The site on this target, a DUF7668 domain-containing protein from Sphingomonadales, posed a problem of mixed chemistry. Its strands exposed aromatic and aliphatic side chains among charged ones, and the neighbouring loops carried several acids. A binder had to cover the nonpolar surface while compensating polar groups for the water they lost.

The target sequence was: MLQKDDAEHSVPQPLRSTFRQIAEAFVVGDYQLREHPIDGVKPIGADTARWIAESISAYGDELSTLNEQTWERSVYRWMDGHWLALVDLTTRAEPVSDLALHLKLYECGDVEVYGVFVP

The starting antibody Fv was: VH: EVQLVESGGGLVQPGRSLRLSCTASGFDFEKFDMSWVRQAPGKGLEWVAEIKIKTFNYHTEYAESVKGRFTISRDDSKSIVYLQMNSLRTEDTALYYCTRANRLSRDGRTRWPVLITVWGKGTTVTVSS VL: DIQMTQSPSSVSASVGDRVTITCRASQSIDRYLNWYQQKPGKAPKLLIYAAGMRQTGVPSRFSGSGSGTDFTLTISSLQPEDFASYFCQQAYSYPWTFGGGTKVEME

Predicted starting complex, target first:
Amino acid sequence: MLQKDDAEHSVPQPLRSTFRQIAEAFVVGDYQLREHPIDGVKPIGADTARWIAESISAYGDELSTLNEQTWERSVYRWMDGHWLALVDLTTRAEPVSDLALHLKLYECGDVEVYGVFVP
Amino acid sequence: EVQLVESGGGLVQPGRSLRLSCTASGFDFEKFDMSWVRQAPGKGLEWVAEIKIKTFNYHTEYAESVKGRFTISRDDSKSIVYLQMNSLRTEDTALYYCTRANRLSRDGRTRWPVLITVWGKGTTVTVSS
Amino acid sequence: DIQMTQSPSSVSASVGDRVTITCRASQSIDRYLNWYQQKPGKAPKLLIYAAGMRQTGVPSRFSGSGSGTDFTLTISSLQPEDFASYFCQQAYSYPWTFGGGTKVEME
Repeated sequence: MLQKDDAEHSVPQPLRSTFRQIAEAFVVGDYQLREHPIDGVKPIGADTARWIAESISAYGDELSTLNEQTWERSVYRWMDGHWLALVDLTTRAEPVSDLALHLKLYECGDVEVYGVFVP
Repeated sequence: EVQLVESGGGLVQPGRSLRLSCTASGFDFEKFDMSWVRQAPGKGLEWVAEIKIKTFNYHTEYAESVKGRFTISRDDSKSIVYLQMNSLRTEDTALYYCTRANRLSRDGRTRWPVLITVWGKGTTVTVSS
Repeated sequence: DIQMTQSPSSVSASVGDRVTITCRASQSIDRYLNWYQQKPGKAPKLLIYAAGMRQTGVPSRFSGSGSGTDFTLTISSLQPEDFASYFCQQAYSYPWTFGGGTKVEME
């Protein structure tokens, strides 16, 4: 159960699998999640997908499958009606990179990607 | 029901002081950052000050226009946030909103979006001769 | 401080119209841009955060776009309850500055 407070909390185990699947879709270039739909994850609109692709390209290193070390720094917090989560992405050179996946978590359990960028 | 209720506004002369209070209810106050935003008559919005939770040592931030004159503080046991306004000027005339603010970014490397999702009704401060 | 320039300052429109409001930052703020709605005599209400994310309870006719310095709020089909003032706010760095506002009023 996600906490509703202003503190940062570790990403719980059930969400880690979902977040890995999002990262894996981005590794193969499916920035809209069209070819790799994920249960409980909202489709990503074309404009958001374009910004994600541009941010990944500008970072200058290839994404890879999330390294387990990411969960040490990855967090969520309550944002007055929903939660936000940050997951540091893995690249070929960096097990935990500065490039972060930004997610919105709904009370119904749905997940929405709102961006990928260096915080 | 989440509520923020401001008080302490009024008419004061330039150079004088005023203390605003904001009483919070309906949520776990000590777990949220708090802020003040003001709106001059017929004008837009201006963020004024912010105070963080105890975990971040009650760190404060101020708009340049009020820095050195205004002090934000909080009393978690009473669920109250204060704005002490010293050396008031006519340009401080505004409706002052108490707001529930976002947390600081972690470690300076990650930023959380700054969201102002809960607003009080405001208290009016008029500074004139 | 980061200056936020918002245009137009007012727009007259009818129910069903598409309304577009723009906001420009004096420096890049990435996607750290919020939009608020304010009805007369009321406190502002958050509509959009992170340039394009709708807050809980905001109708899908509201959409935001942009990155860097140029941002847009669009109301795809104006409803009677949408006549209000709209403000952008940068959330990149202190102080959190607002645009000057756009009043959307009935024609």

All structures and outcomes here came from a predictive model rather than measurement, and real binding may differ. H: and L: mark the antibody's heavy and light chains, unprefixed residues belong to the target, and numbering is sequential along each chain.

## Variant 1: H:Asn102 to Thr

Replacing H:Asn102 with Thr in CDR-H3 was predicted to be neutral. Both small polar residues rested against Met79. Elsewhere, H:Ser105 gained a hydrogen bond to Glu8, while L:Met53 lost contact with Glu112. The starting design remained the parent, the design on which the next variant was built.

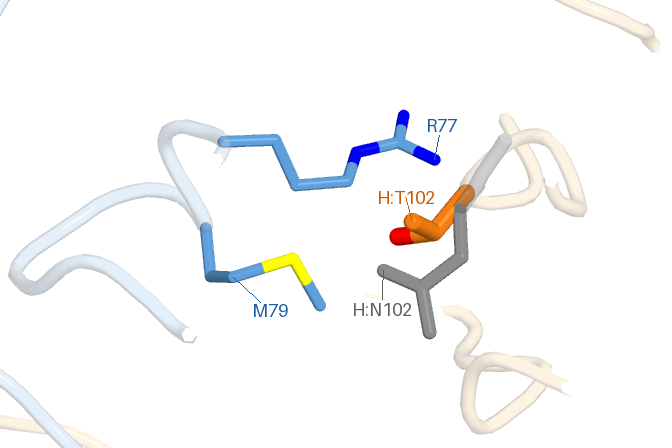
H:Asn102 to Thr beside Arg77 and Met79, with the old side chain gray, the new one orange and target residues blue. Each close-up shows one of several predicted models, with close polar atoms joined by dashes; the discussion ignores those that don't recur across predictions.

## Variant 2: H:Arg103 to Tyr, L:Tyr49 to Asn

Changing H:Arg103 to Tyr in CDR-H3 and L:Tyr49 to Asn in the framework gave a far poorer predicted binder, which was dropped. In the parent, the arginine lay against Arg77, and the tyrosine both touched and hydrogen-bonded to His82. The shorter Asn may have failed to reach His82, but the variant could not be placed reliably, leaving the cause uncertain.

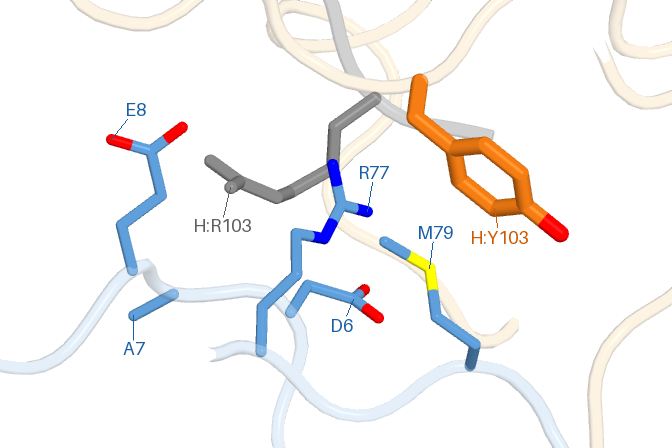
H:Arg103 to Tyr, with Asp6, Glu8, Arg77 and Met79.

## Variant 3: H:Asp107 to Leu, H:Thr110 to Ser

Two CDR-H3 replacements, H:Asp107 to Leu and H:Thr110 to Ser, ranked lower and were not kept. The aspartate had formed a salt bridge with Arg73, and the threonine had contacted Pro119. Leucine cannot pair with a charge, which offered a possible explanation, although the new complex was too uncertain to confirm it.

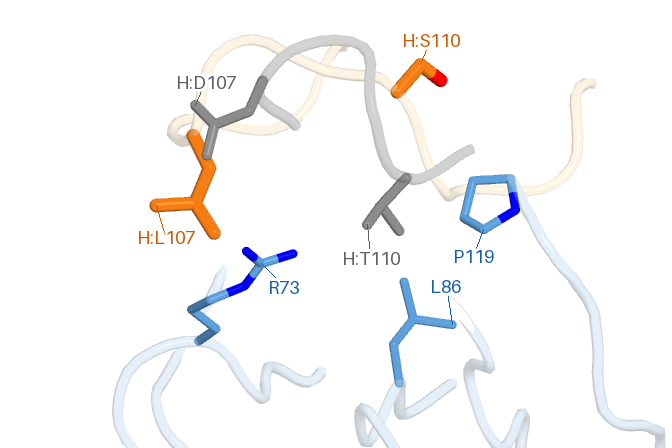
H:Asp107 to Leu and H:Thr110 to Ser, with Arg73, Leu86 and Pro119.

## Variant 4: H:Thr110 to Ser, L:Tyr32 to Trp

When H:Thr110 to Ser was paired with L:Tyr32 to Trp in CDR-L1, predicted binding was stronger. Serine only grazed Pro119, and H:Arg106 lost both a salt bridge with Asp88 and a close approach to the like-charged Arg73. Tryptophan kept the tyrosine's contact with Phe117. Its broader ring may have covered that aromatic side chain better, though neither replacement was tested alone. Both were carried forward.

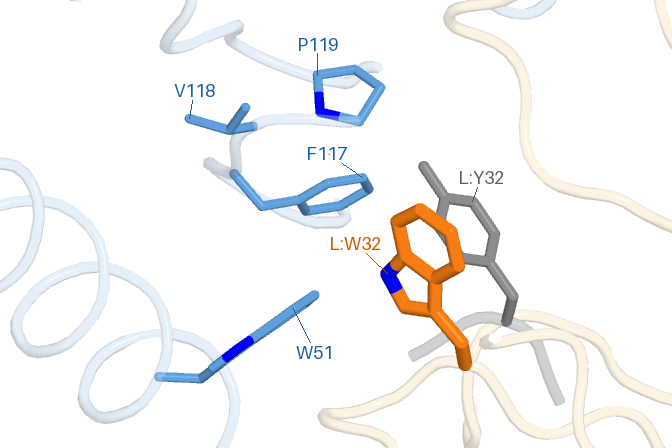
L:Tyr32 to Trp, with Trp51, Phe117 and Pro119.

## Variant 5: L:Met53 to Gln

L:Met53 to Gln in CDR-L2 ranked far higher and became the parent. Methionine had lain against Lys104 and Tyr114, whereas glutamine retained only Tyr114. Elsewhere, H:Arg109 paired with Asp98, L:Asp30 met Phe117 and L:Trp32 reached His102, while the salt bridge from H:Arg100 to Asp80 disappeared. An amide plausibly suited the charged surroundings of Lys104 better than a thioether, but the local contacts did not explain so large a gain.

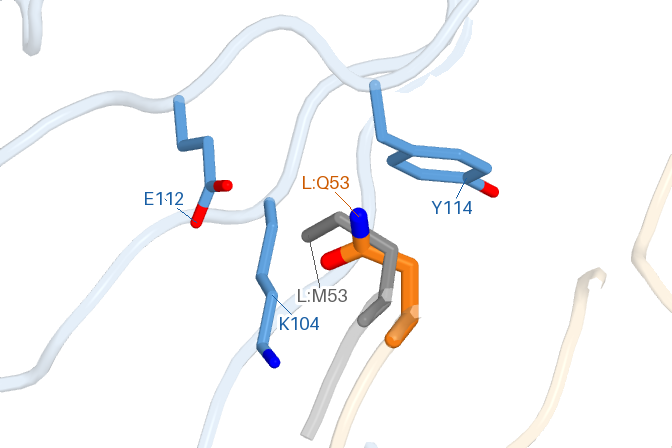
L:Met53 to Gln, with Lys104, Glu112 and Tyr114.

## Variant 6: H:Lys31 to Tyr, H:Trp112 to Gly

Together, H:Lys31 to Tyr in CDR-H1 and H:Trp112 to Gly in CDR-H3 were predicted to be beneficial, and both were kept. Lysine had scarcely reached Asp6, but tyrosine lay across Asp6 and Ala7 and made a backbone hydrogen bond to Arg77.

Glycine merely brushed His102, giving up the tryptophan's hydrogen bond to Glu8 and its broad packing over Val75 to Arg77 and Leu84 to Leu86. H:Arg106 also lost a salt bridge with Glu8. In return, H:Arg100 regained Asp80, H:Asn102 bonded to the Trp78 backbone and H:Leu104 met Tyr76. Removing a bulky ring may have let the loop settle differently, but its effect could not be separated from the tyrosine's.

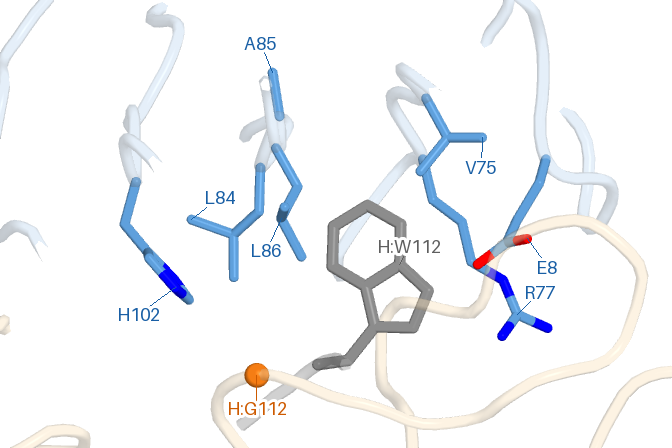
H:Trp112 to Gly, with Glu8, Val75, Arg77, Leu84, Leu86 and His102.

## Variant 7: L:Gln55 to His, L:Thr56 to Asn

With L:Gln55 to His and L:Thr56 to Asn in CDR-L2, predicted binding was weaker, so the parent stayed. Glutamine had hydrogen-bonded to the backbone of Met79 and Asp80, and threonine to the Gly81 backbone and to His82. The new residues made none of these bonds, although Asn still rested on Gly81. Polarity alone seemed insufficient for this target loop, probably because hydrogen bonds also depend on reach and direction.

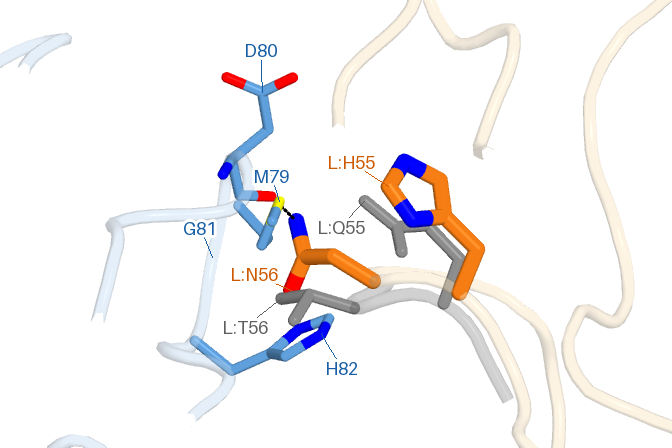
L:Gln55 to His and L:Thr56 to Asn, with Met79, Asp80, Gly81 and His82.

## Variant 8: L:Gln53 to Ile

L:Gln53 to Ile ranked far worse and was discarded. In the current parent, the glutamine hydrogen-bonded to Lys104 as well as touching Tyr114. Isoleucine preserved only the packing, and CDR-H3 lost contacts with Trp78, Leu86 and Pro119. Taken with the methionine result, this suggested that the position needed a hydrogen-bond acceptor near the lysine.

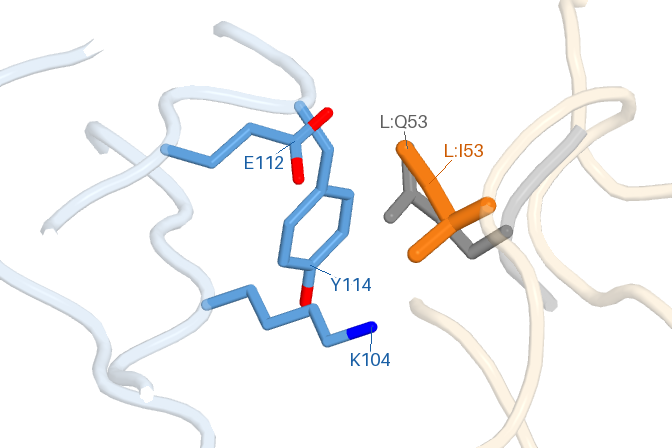
L:Gln53 to Ile, with Lys104, Glu112 and Tyr114.

## Variant 9: H:Asn102 to Lys, H:Ser105 to Ala

The CDR-H3 pair H:Asn102 to Lys and H:Ser105 to Ala was predicted to be strongly deleterious and was not retained. Asparagine had engaged Trp78 and Met79, while serine had held Glu8 through both backbone and side chain. Losing the hydroxyl or adding positive charge near Arg77 could have been costly, but no dependable structure emerged to distinguish these ideas.

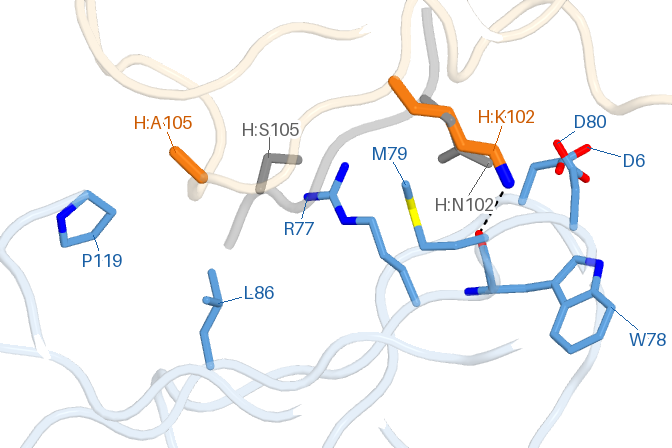
H:Asn102 to Lys and H:Ser105 to Ala, with Arg77, Trp78, Met79 and Leu86.

## Variant 10: H:Asp28 to Asn, H:Asn102 to Phe

H:Asp28 to Asn in CDR-H1, combined with H:Asn102 to Phe, ranked about level with the parent, which stayed. The first replacement exchanged a like-charge approach to Asp6 for a hydrogen bond. Phenylalanine gave up the bond to Trp78 but spread over Arg77, Met79 and Leu84. These gains may have been offset by losses, including the hydrogen bond from H:Thr117 to Asp80.

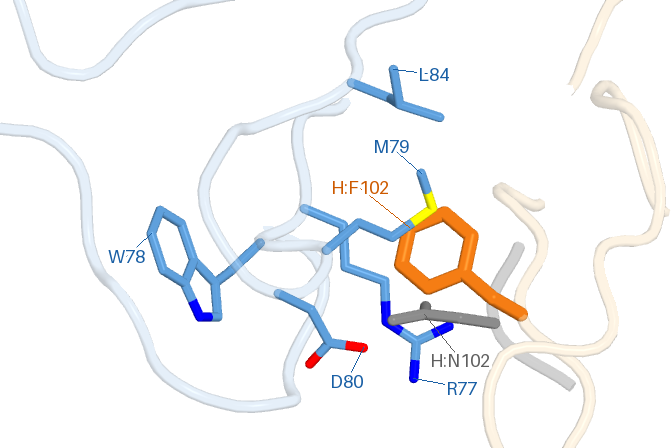
H:Asn102 to Phe, with Arg77, Trp78, Met79 and Leu84.

## Variant 11: H:Arg111 to Ser, L:Gln53 to Asn

The variant carrying H:Arg111 to Ser in CDR-H3 and L:Gln53 to Asn was a poorer predicted binder and was set aside. Their respective contacts with Pro119 and Tyr114 survived, but the hydrogen bond to Lys104 did not. Asparagine, a methylene shorter than glutamine, probably fell short of the lysine, though the serine may also have contributed.

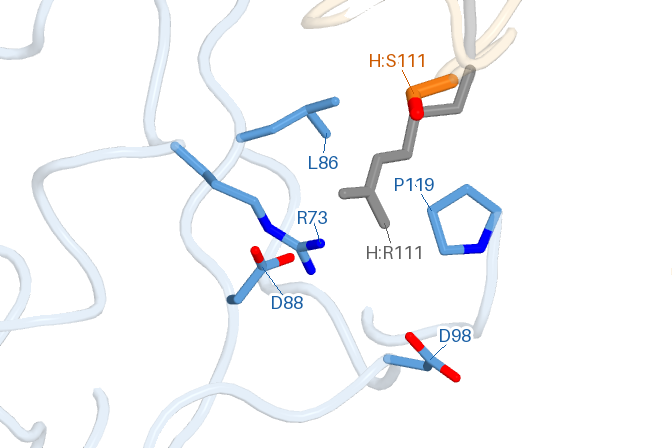
H:Arg111 to Ser, with Asp88, Asp98 and Pro119.

## Variant 12: H:Arg103 to His, H:Arg111 to Ala

After H:Arg103 to His and H:Arg111 to Ala, predicted binding was essentially unchanged, and the parent was retained. Histidine kept the backbone hydrogen bond to Arg77, and alanine still touched Pro119. Neither contact appeared to require a long, charged side chain.

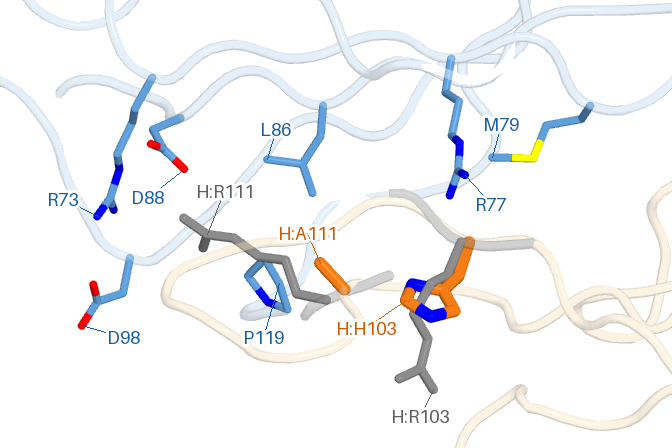
H:Arg103 to His and H:Arg111 to Ala, with Arg77, Met79 and Pro119.

## Variant 13: H:Arg100 to His, H:Arg111 to Asn

H:Arg100 to His with H:Arg111 to Asn, both in CDR-H3, ranked far lower and went no further. Histidine lost the salt bridge to Asp80 and found no stable partner, while asparagine hardly reached Pro119. Other residues lost hydrogen bonds to Trp78, Asp80 and Lys104. Since alanine had been tolerated in place of H:Arg111, losing H:Arg100 seemed the likelier cause, though it was not isolated.

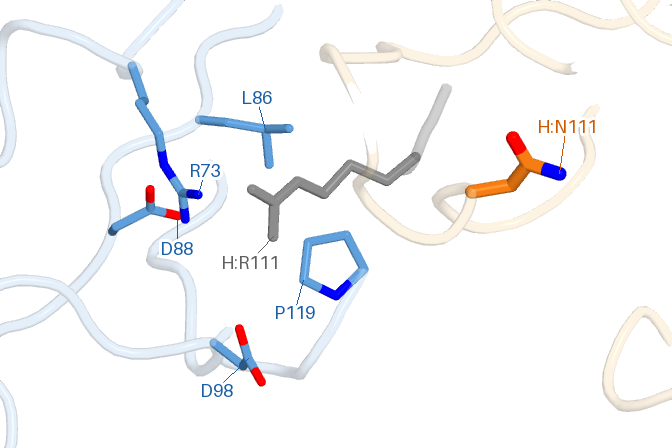
H:Arg111 to Asn, with Asp88, Asp98 and Pro119.

## Variant 14: H:Arg106 to Ile

H:Arg106 to Ile in CDR-H3 was predicted to be deleterious and was not adopted. Isoleucine kept the packing against Arg73, Val75 and Leu86, but lost the salt bridge to Asp88 and the hydrogen bond to the Arg73 backbone. Those polar contacts apparently outweighed any repulsion between the two arginines.

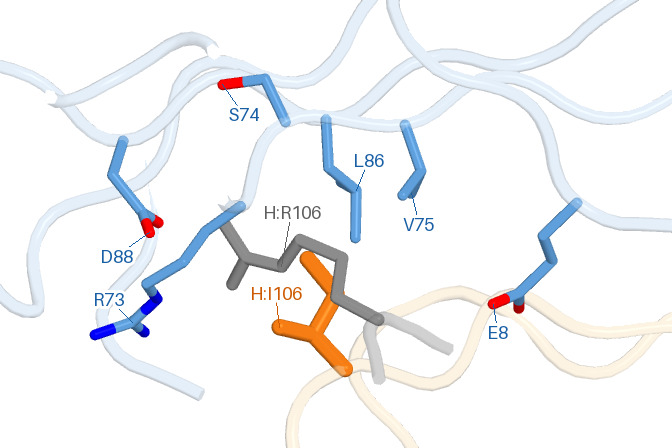
H:Arg106 to Ile, with Arg73, Val75, Leu86 and Asp88.

## What the predictions favored

Variant 6 was the best design overall and a far better predicted binder than the start. It carried H:Lys31 to Tyr, H:Thr110 to Ser, H:Trp112 to Gly, L:Tyr32 to Trp and L:Met53 to Gln.

Its sequence was: VH: EVQLVESGGGLVQPGRSLRLSCTASGFDFEYFDMSWVRQAPGKGLEWVAEIKIKTFNYHTEYAESVKGRFTISRDDSKSIVYLQMNSLRTEDTALYYCTRANRLSRDGRSRGPVLITVWGKGTTVTVSS VL: DIQMTQSPSSVSASVGDRVTITCRASQSIDRWLNWYQQKPGKAPKLLIYAAGQRQTGVPSRFSGSGSGTDFTLTISSLQPEDFASYFCQQAYSYPWTFGGGTKVEME

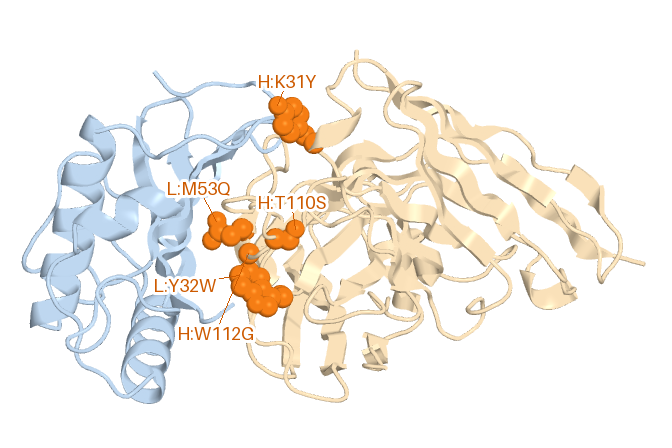
The final complex, with the target pale blue, the binder pale orange and side chains that differ from the start as orange spheres.

The predictions favored nonpolar cover joined to well-placed polar groups. Aliphatic H:Leu104 lay across the strands, while aromatic L:Trp32 covered His102 and Phe117 and H:Tyr31 covered Asp6 and Ala7, though none was tested singly. The clearest preference was for L:Gln53, whose amide could reach Lys104 from beside Tyr114. Arginine was favored at H:106, opposite Asp88, and probably at H:100, opposite Asp80. Paired replacements also supported keeping the hydrogen-bonding side chains of L:Tyr49, L:Gln55 and L:Thr56 along the loop from Met79 to His82, and of H:Ser105 at Glu8.

There was more latitude at H:102, H:103 and H:111, where some replacements were neutral. The changes to avoid, by these predictions, were a nonpolar or shorter side chain at L:53 and the exchange of a salt-bridging residue for a hydrophobe, even one that preserved the packing.